The target is endonuclease YncB, a thermonuclease-family protein from Weeksellaceae. The site spans one face of a helix, the strands beside it and nearby loops, one of which carries a tryptophan.

Target sequence: MIKFYSLLLILLSSFCFSQYKVTRVIDGDTIEVLNNKKEKIRIRLAEIDCPEKGQNFSAKATKFTNDAVWNKTVEIEITSVDRYGRSIGKVYYNNKYLSAELVKKGLAIVYRKYSKDMKLIDLENKAKLKKIGIWSDPNFVIPEQFRKLKKKN

Starting minibinder, 64 residues: ETWEEYLARFRDGRDALDAASDEAARTGDPELAEIYREIFHAYFDGDEAEFLRLFRRFYERLRQ

Computed backbone of the complex, before any changes:
Amino acid sequence: MIKFYSLLLILLSSFCFSQYKVTRVIDGDTIEVLNNKKEKIRIRLAEIDCPEKGQNFSAKATKFTNDAVWNKTVEIEITSVDRYGRSIGKVYYNNKYLSAELVKKGLAIVYRKYSKDMKLIDLENKAKLKKIGIWSDPNFVIPEQFRKLKKKN
Amino acid sequence: ETWEEYLARFRDGRDALDAASDEAARTGDPELAEIYREIFHAYFDGDEAEFLRLFRRFYERLRQ
């Protein structure tokens, strides 16, 4: 019985991840990458919403994402495709979840409609309590609401 | 190609930023990558003078 434990450990090393080169950061929650066929793919970060252009912290969120992933090879798990044909994906760099890092810094909110991840919600709550980033601005409007106001124009 | 001709290829600062991103990422040149990171910060800081100064450095590196 004890002789079979060493074989089990060897099987855990075989995972293959989809890897992409990040060539452009569009904004805090949107990047452009190259796949293995050198085709350009636009990735919307899963589970979060960054400030829109024109909102406070929009530039800071965009600079954070650029500093984190631009010109790096990252691992991406594509979770869905939106109505505009954009891939929605979880982006990992240096064993970090980019959406989680943005939430931790108060540079994104958790998109509760599509995320049931309690770890992300806990990170958001910690950022709120410490008044980090977005949460230091008492007049901050959530990005979804801000987009609705701009749609009237 | 002169600096003026190069700059005239771009419709605005964002167009220039995006082109520099693609070029630096495609070439793998570490000096272009460093200059691009500074350009990105200058663009999002709204520092137009610093953006143009850095973008000229980028252009000069491309010619080498």

The binder's second helix lies along target residues T23 to I26 and makes mainly polar contacts. Its third helix follows the target helix from A59 to D67, and both reach the target's W70. All structures and effects described here come from computation, and none has been measured.

Round 1 makes the swap F40L in the binder's third helix, and the variant is predicted to bind far better. Phenylalanine touches the target's V25, T62, K63 and N66, while leucine keeps only T62 and N66. Binder Y36 gains packing and a hydrogen bond with target N66, and binder A25 reaches W70, although polar links to the target's V25 backbone and K40 are lost. The smaller side chain may let the helices settle differently. This becomes the current lead.

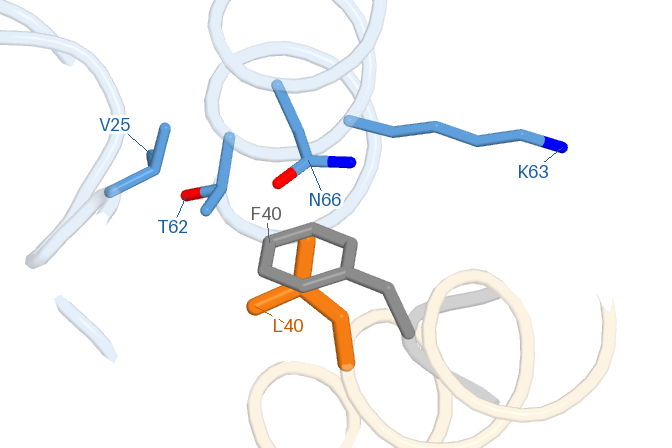
F40L beside target V25, T62, K63 and N66, with the old side chain gray, the new one orange and target residues blue. Here and below, any dashes link polar atoms that lie close in one sampled model; the discussion ignores those that don't recur across predictions.

Round 2 tries A33E, also in the third helix, which underperforms badly in silico. Alanine rests against the target's W70, whereas the glutamate variant cannot be placed reliably. A charge beside that ring may be costly in these surroundings.

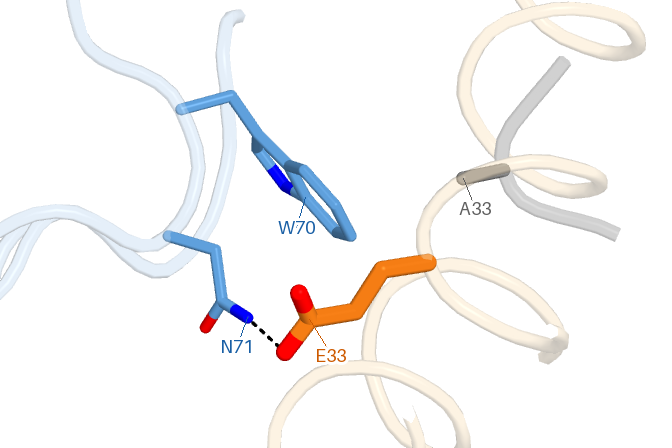
A33E near target W70 and N71.

In round 3, S21A in the second helix is predicted to diminish binding sharply. The swap removes the hydroxyl that hydrogen-bonds to the target's W70, and no dependable complex emerges. That bond plausibly helps position this lead.

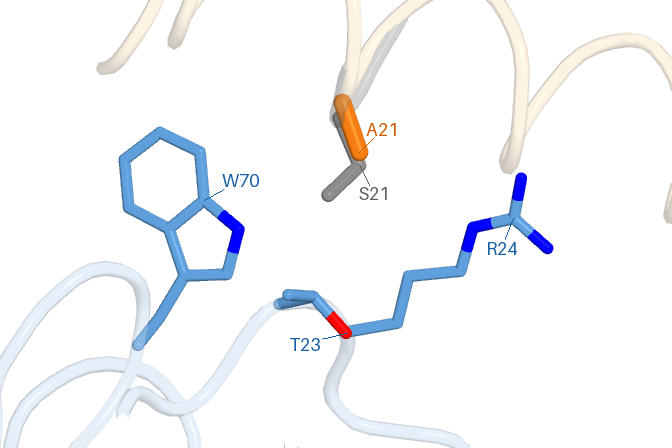
S21A, overlaid on the earlier pose, with target T23, R24 and W70.

Round 4 introduces F44Y in the third helix and is predicted to bind far worse. Phenylalanine sits among the target's D27, K53, A59 and T62. Tyrosine adds only a hydroxyl, yet the binding mode becomes uncertain, suggesting that a polar tip fits poorly in this arrangement.

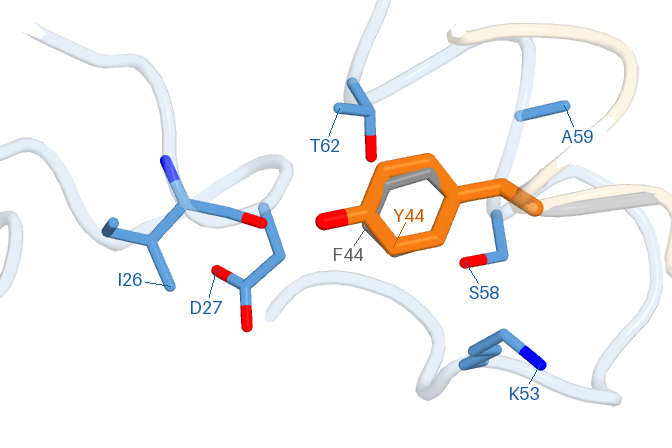
F44Y, overlaid on the earlier pose, among target D27, K53, A59 and T62.

Round 5 pairs A25L in the second helix with F44Y, and the pair underperforms heavily in silico. Leucine extends alanine's contact with target W70 to T23 and N71. Tyrosine keeps the ring's neighbors and hydrogen-bonds to the backbone of target I26. These gains do not explain the decline, though the new bond may not repay the cost of taking the hydroxyl out of water.

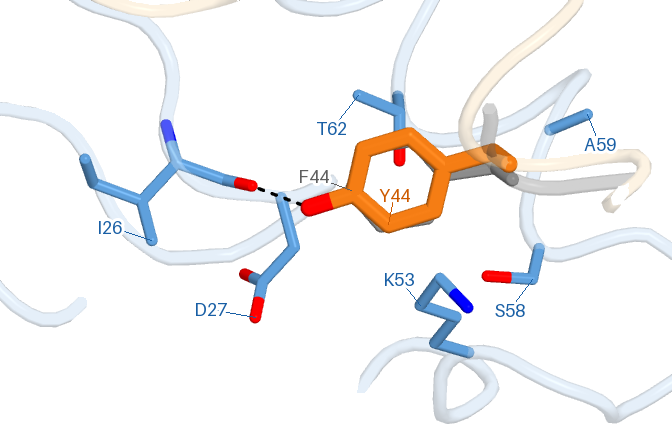
F44Y with target I26, D27, K53, A59 and T62.

Round 6 combines A25L with A33E and is predicted to bind better. Leucine again spans the target's T23, W70 and N71, and glutamate lies against W70 as alanine did. Since A33E alone fares poorly, the leucine appears to make it acceptable, perhaps through fuller packing around the tryptophan. Whether glutamate adds anything is unknown, because A25L is not tested alone. Both swaps join F40L in the current lead.

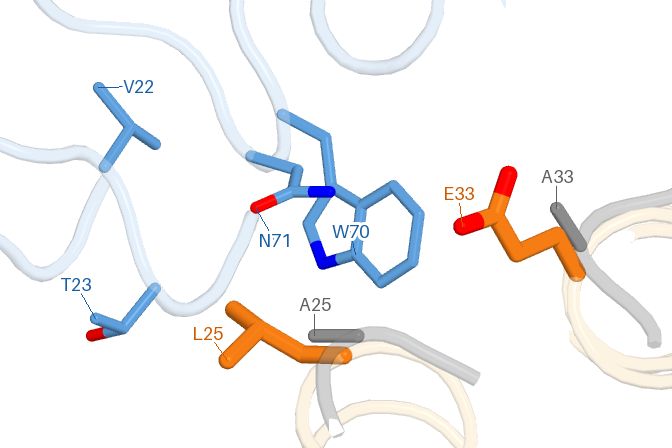
A25L and A33E around target T23, W70 and N71.

F44Y and E48A, in round 7, are predicted to diminish binding greatly. Position 48, in the binder's fourth helix, has no lasting contact with the target as either residue. Tyrosine bonds to the target's I26 backbone but loses S58, and binder Y36 stops packing against target N66. The earlier results make tyrosine the likelier cause.

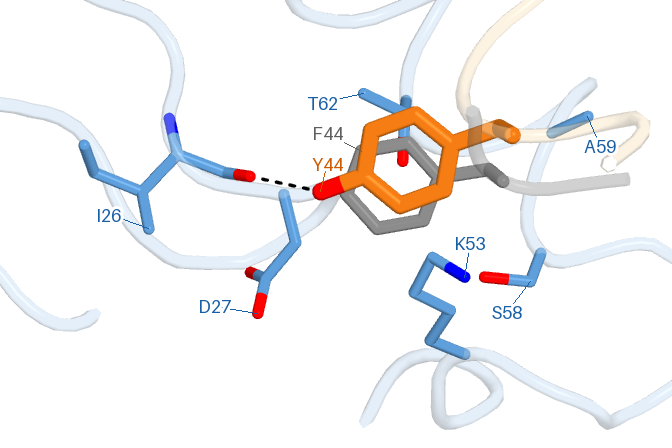
F44Y beside target I26, K53, S58 and T62.

Round 8 couples the reversal L40F with F44Y, and predicted binding is about unchanged. Phenylalanine regains the target's V25 and K63, while tyrosine lies on A59, T62 and K63, away from D27, K53 and S58. Binder E33 and H41 gain hydrogen bonds to target N71 and D67, as binder R14 and Y36 lose theirs to I26 and N66. Tyrosine's cost thus seems to depend on the residue one helical turn away, which may redirect the ring. The current lead stays.

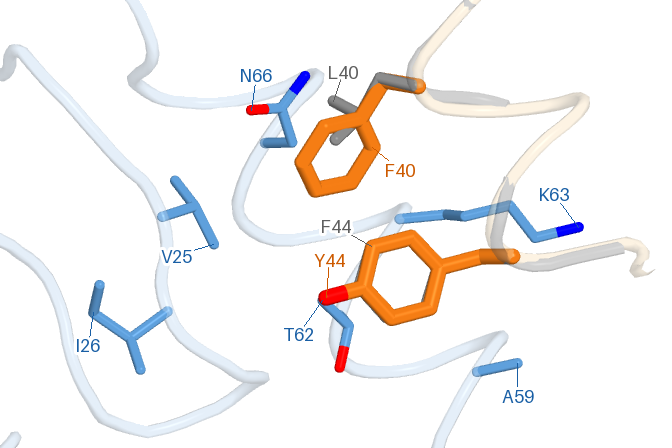
L40F and F44Y, with the old binder overlaid on the new pose, near target V25, A59, T62, K63 and N66.

Round 9 tests S21A with L40F and performs about level with the current lead in silico. Alanine gives up serine's hydrogen bonds to the target's T23 backbone and W70, and only grazes that patch. Phenylalanine again adds target V25 and K63. Binder R14, D22 and E33 gain polar links to target V25, K40 and N71 respectively, while binder Y36 leaves N66. These gains may offset the missing hydroxyl, but neither swap is kept.

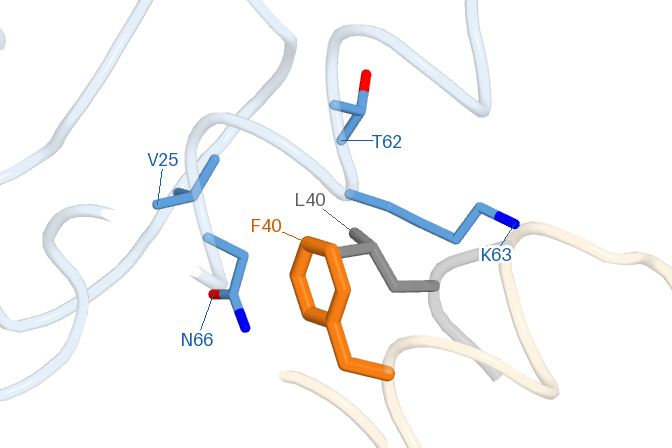
L40F against target V25, T62, K63 and N66.

With F44A, round 10 is predicted to bind much worse. The ring spans the target's D27, K53, S58, A59 and T62, but alanine reaches only A59 and K63. Binder L40, H41 and Y43 also lose contacts, so the ring's bulk probably seats this whole end of the helix.

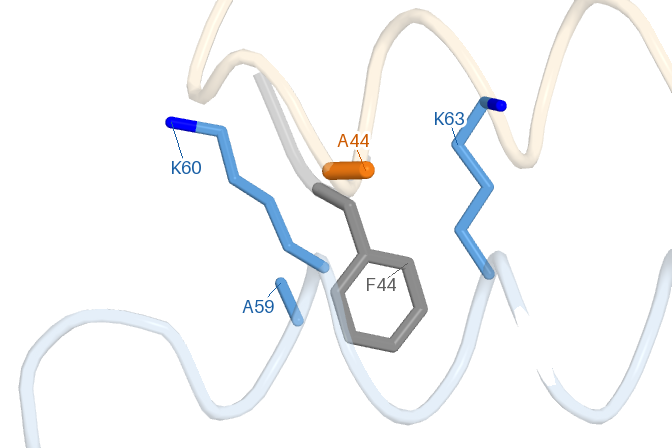
F44A, with the old binder overlaid on the new pose, near target A59, K60 and K63.

Round 11 applies F44Y alone to the current lead, and it underperforms by a wide margin in silico. As in round 7, the ring gains a bond to the target's I26 backbone and loses S58, while binder Y36 loses its packing on N66. Tyrosine is therefore enough to cause the drop without E48A, despite the added hydrogen bond.

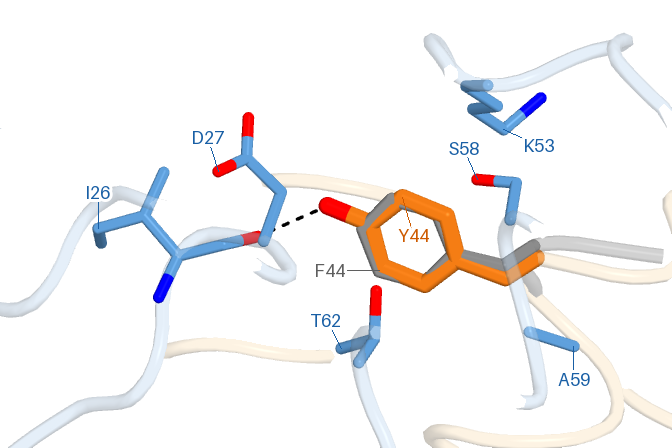
F44Y amid target I26, D27, K53, S58, A59 and T62.

Round 12 makes D22E in the second helix, a swap predicted to diminish binding strongly. Aspartate forms a salt bridge with the target's R24, whereas glutamate finds no stable partner. Binder R14 also ends up near R24, bringing two positive charges together. The acid keeps its charge, so its extra length is the likely problem.

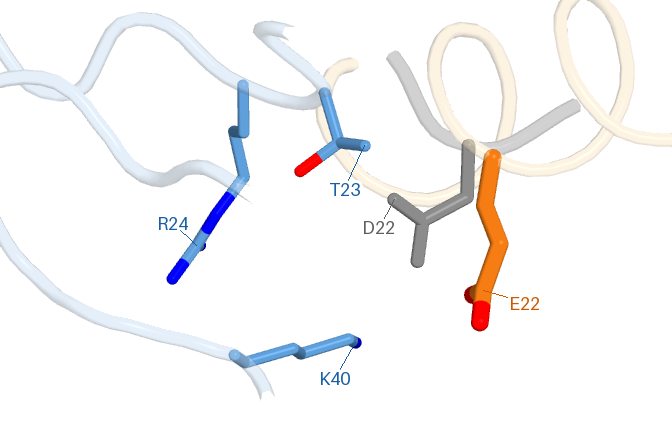
D22E near target T23, R24 and K40.

In round 13, L25V with Y36W is predicted to bind far worse. In the current lead, leucine covers the target's T23, W70 and N71, and the third-helix tyrosine touches W70 and hydrogen-bonds to N66. The variant has no trustworthy placement. Valine is shorter and less suited to helices, and tryptophan is bulkier and lacks the hydroxyl, so either could be responsible.

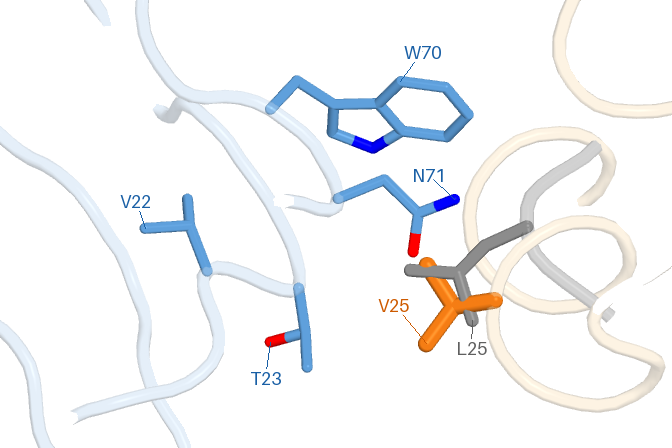
Binder swap L25V beside target T23, W70 and N71.

S21L, in round 14, underperforms severely in silico. Leucine cannot make serine's hydrogen bonds to the target's T23 backbone and W70, and the modelled complex is unreliable. It may also be too large for this close approach to the strand.

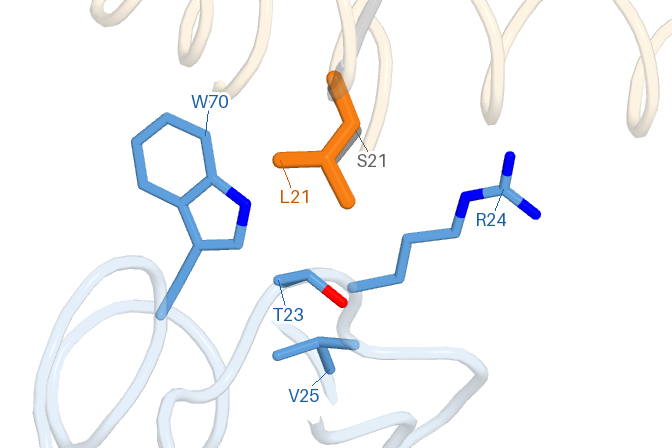
S21L, overlaid on the earlier pose, with target T23, R24, V25 and W70.

Round 15 brings R37P and L40E into the third helix and is predicted to bind much worse. Arginine only brushes the target's N66 and D67, and leucine rests on T62 and N66. No clear binding mode remains. Proline may distort the helix and glutamate may bury a charge, but their effects cannot be separated.

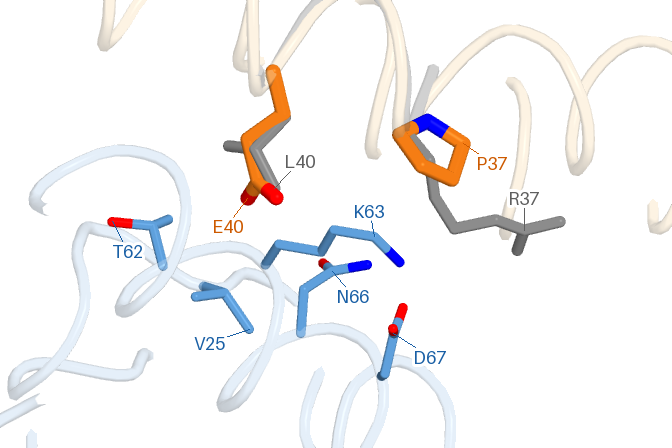
R37P and L40E, overlaid on the earlier pose, near target T62, K63, N66 and D67.

Round 16 joins E33Q to F44D, which together are predicted to diminish binding greatly. The old side chains contact the target's W70 and the patch around A59 respectively, and the new ones cannot be located with confidence. Aspartate is the stronger suspect, since it removes the ring and could put an acid near target D27.

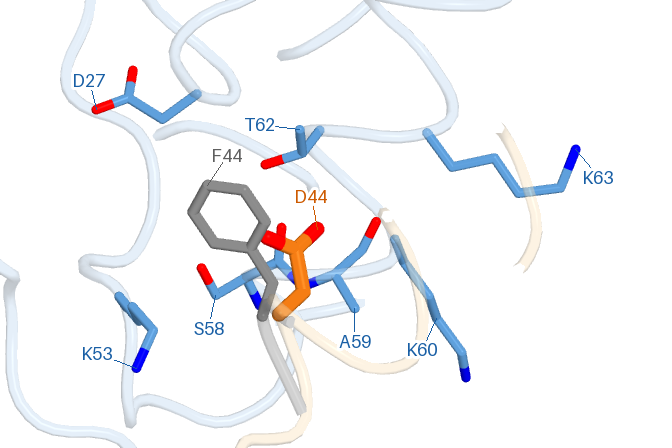
F44D, overlaid on the earlier pose, among target D27, K53, A59 and T62.

Round 17 combines H41D and F44Y, and the variant underperforms markedly in silico. Both original third-helix residues touch the target's A59, and replacing them leaves the binder's position unresolved. F44Y alone is already damaging in this lead, so little can be inferred about the aspartate.

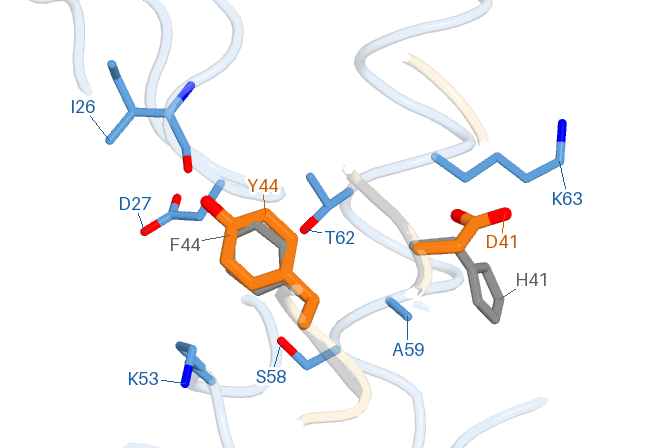
H41D and F44Y, overlaid on the earlier pose, near target D27, K53, A59, T62 and K63.

The best design overall is the lead from round 6, which carries A25L, A33E and F40L. It is predicted to bind far better than the start, and its interface is modelled with confidence.

Final sequence: ETWEEYLARFRDGRDALDAASDEALRTGDPELEEIYREILHAYFDGDEAEFLRLFRRFYERLRQ

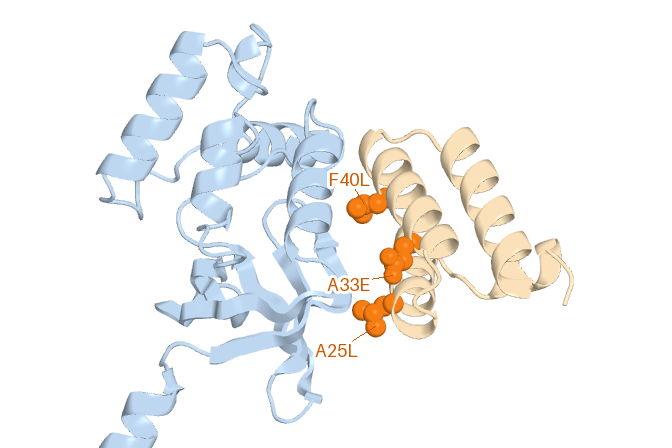
The final complex, with the target pale blue, the binder pale orange and the side chains changed by A25L, A33E and F40L as orange spheres.

The predictions favor a binder with nonpolar packing at both ends of the site. At one end, binder F44 fills the patch formed by the target's D27, K53, S58, A59 and T62. It works best alongside a compact leucine at binder position 40, with Y36 hydrogen-bonded to target N66. At the other end, binder L25 covers the target's T23, W70 and N71, and glutamate at position 33 is favored only in its company. Along the strand, the preferred binder residues are short and polar: S21 for the target's T23 backbone and W70, and D22 for R24. Binder R14 and D18 also make polar contacts there, but are untested.

The predictions disfavor shrinking position 44, enlarging position 21 and lengthening the acid at 22. Tyrosine at 44 and alanine at 21 are tolerated only with phenylalanine at 40, and bring no gain even then. Acids at 40, 41 or 44, proline at 37, valine at 25 and tryptophan at 36 deserve caution, though each appears only in a pair. Because the same swap can fare differently beside different residues, each is best judged in the design that will carry it.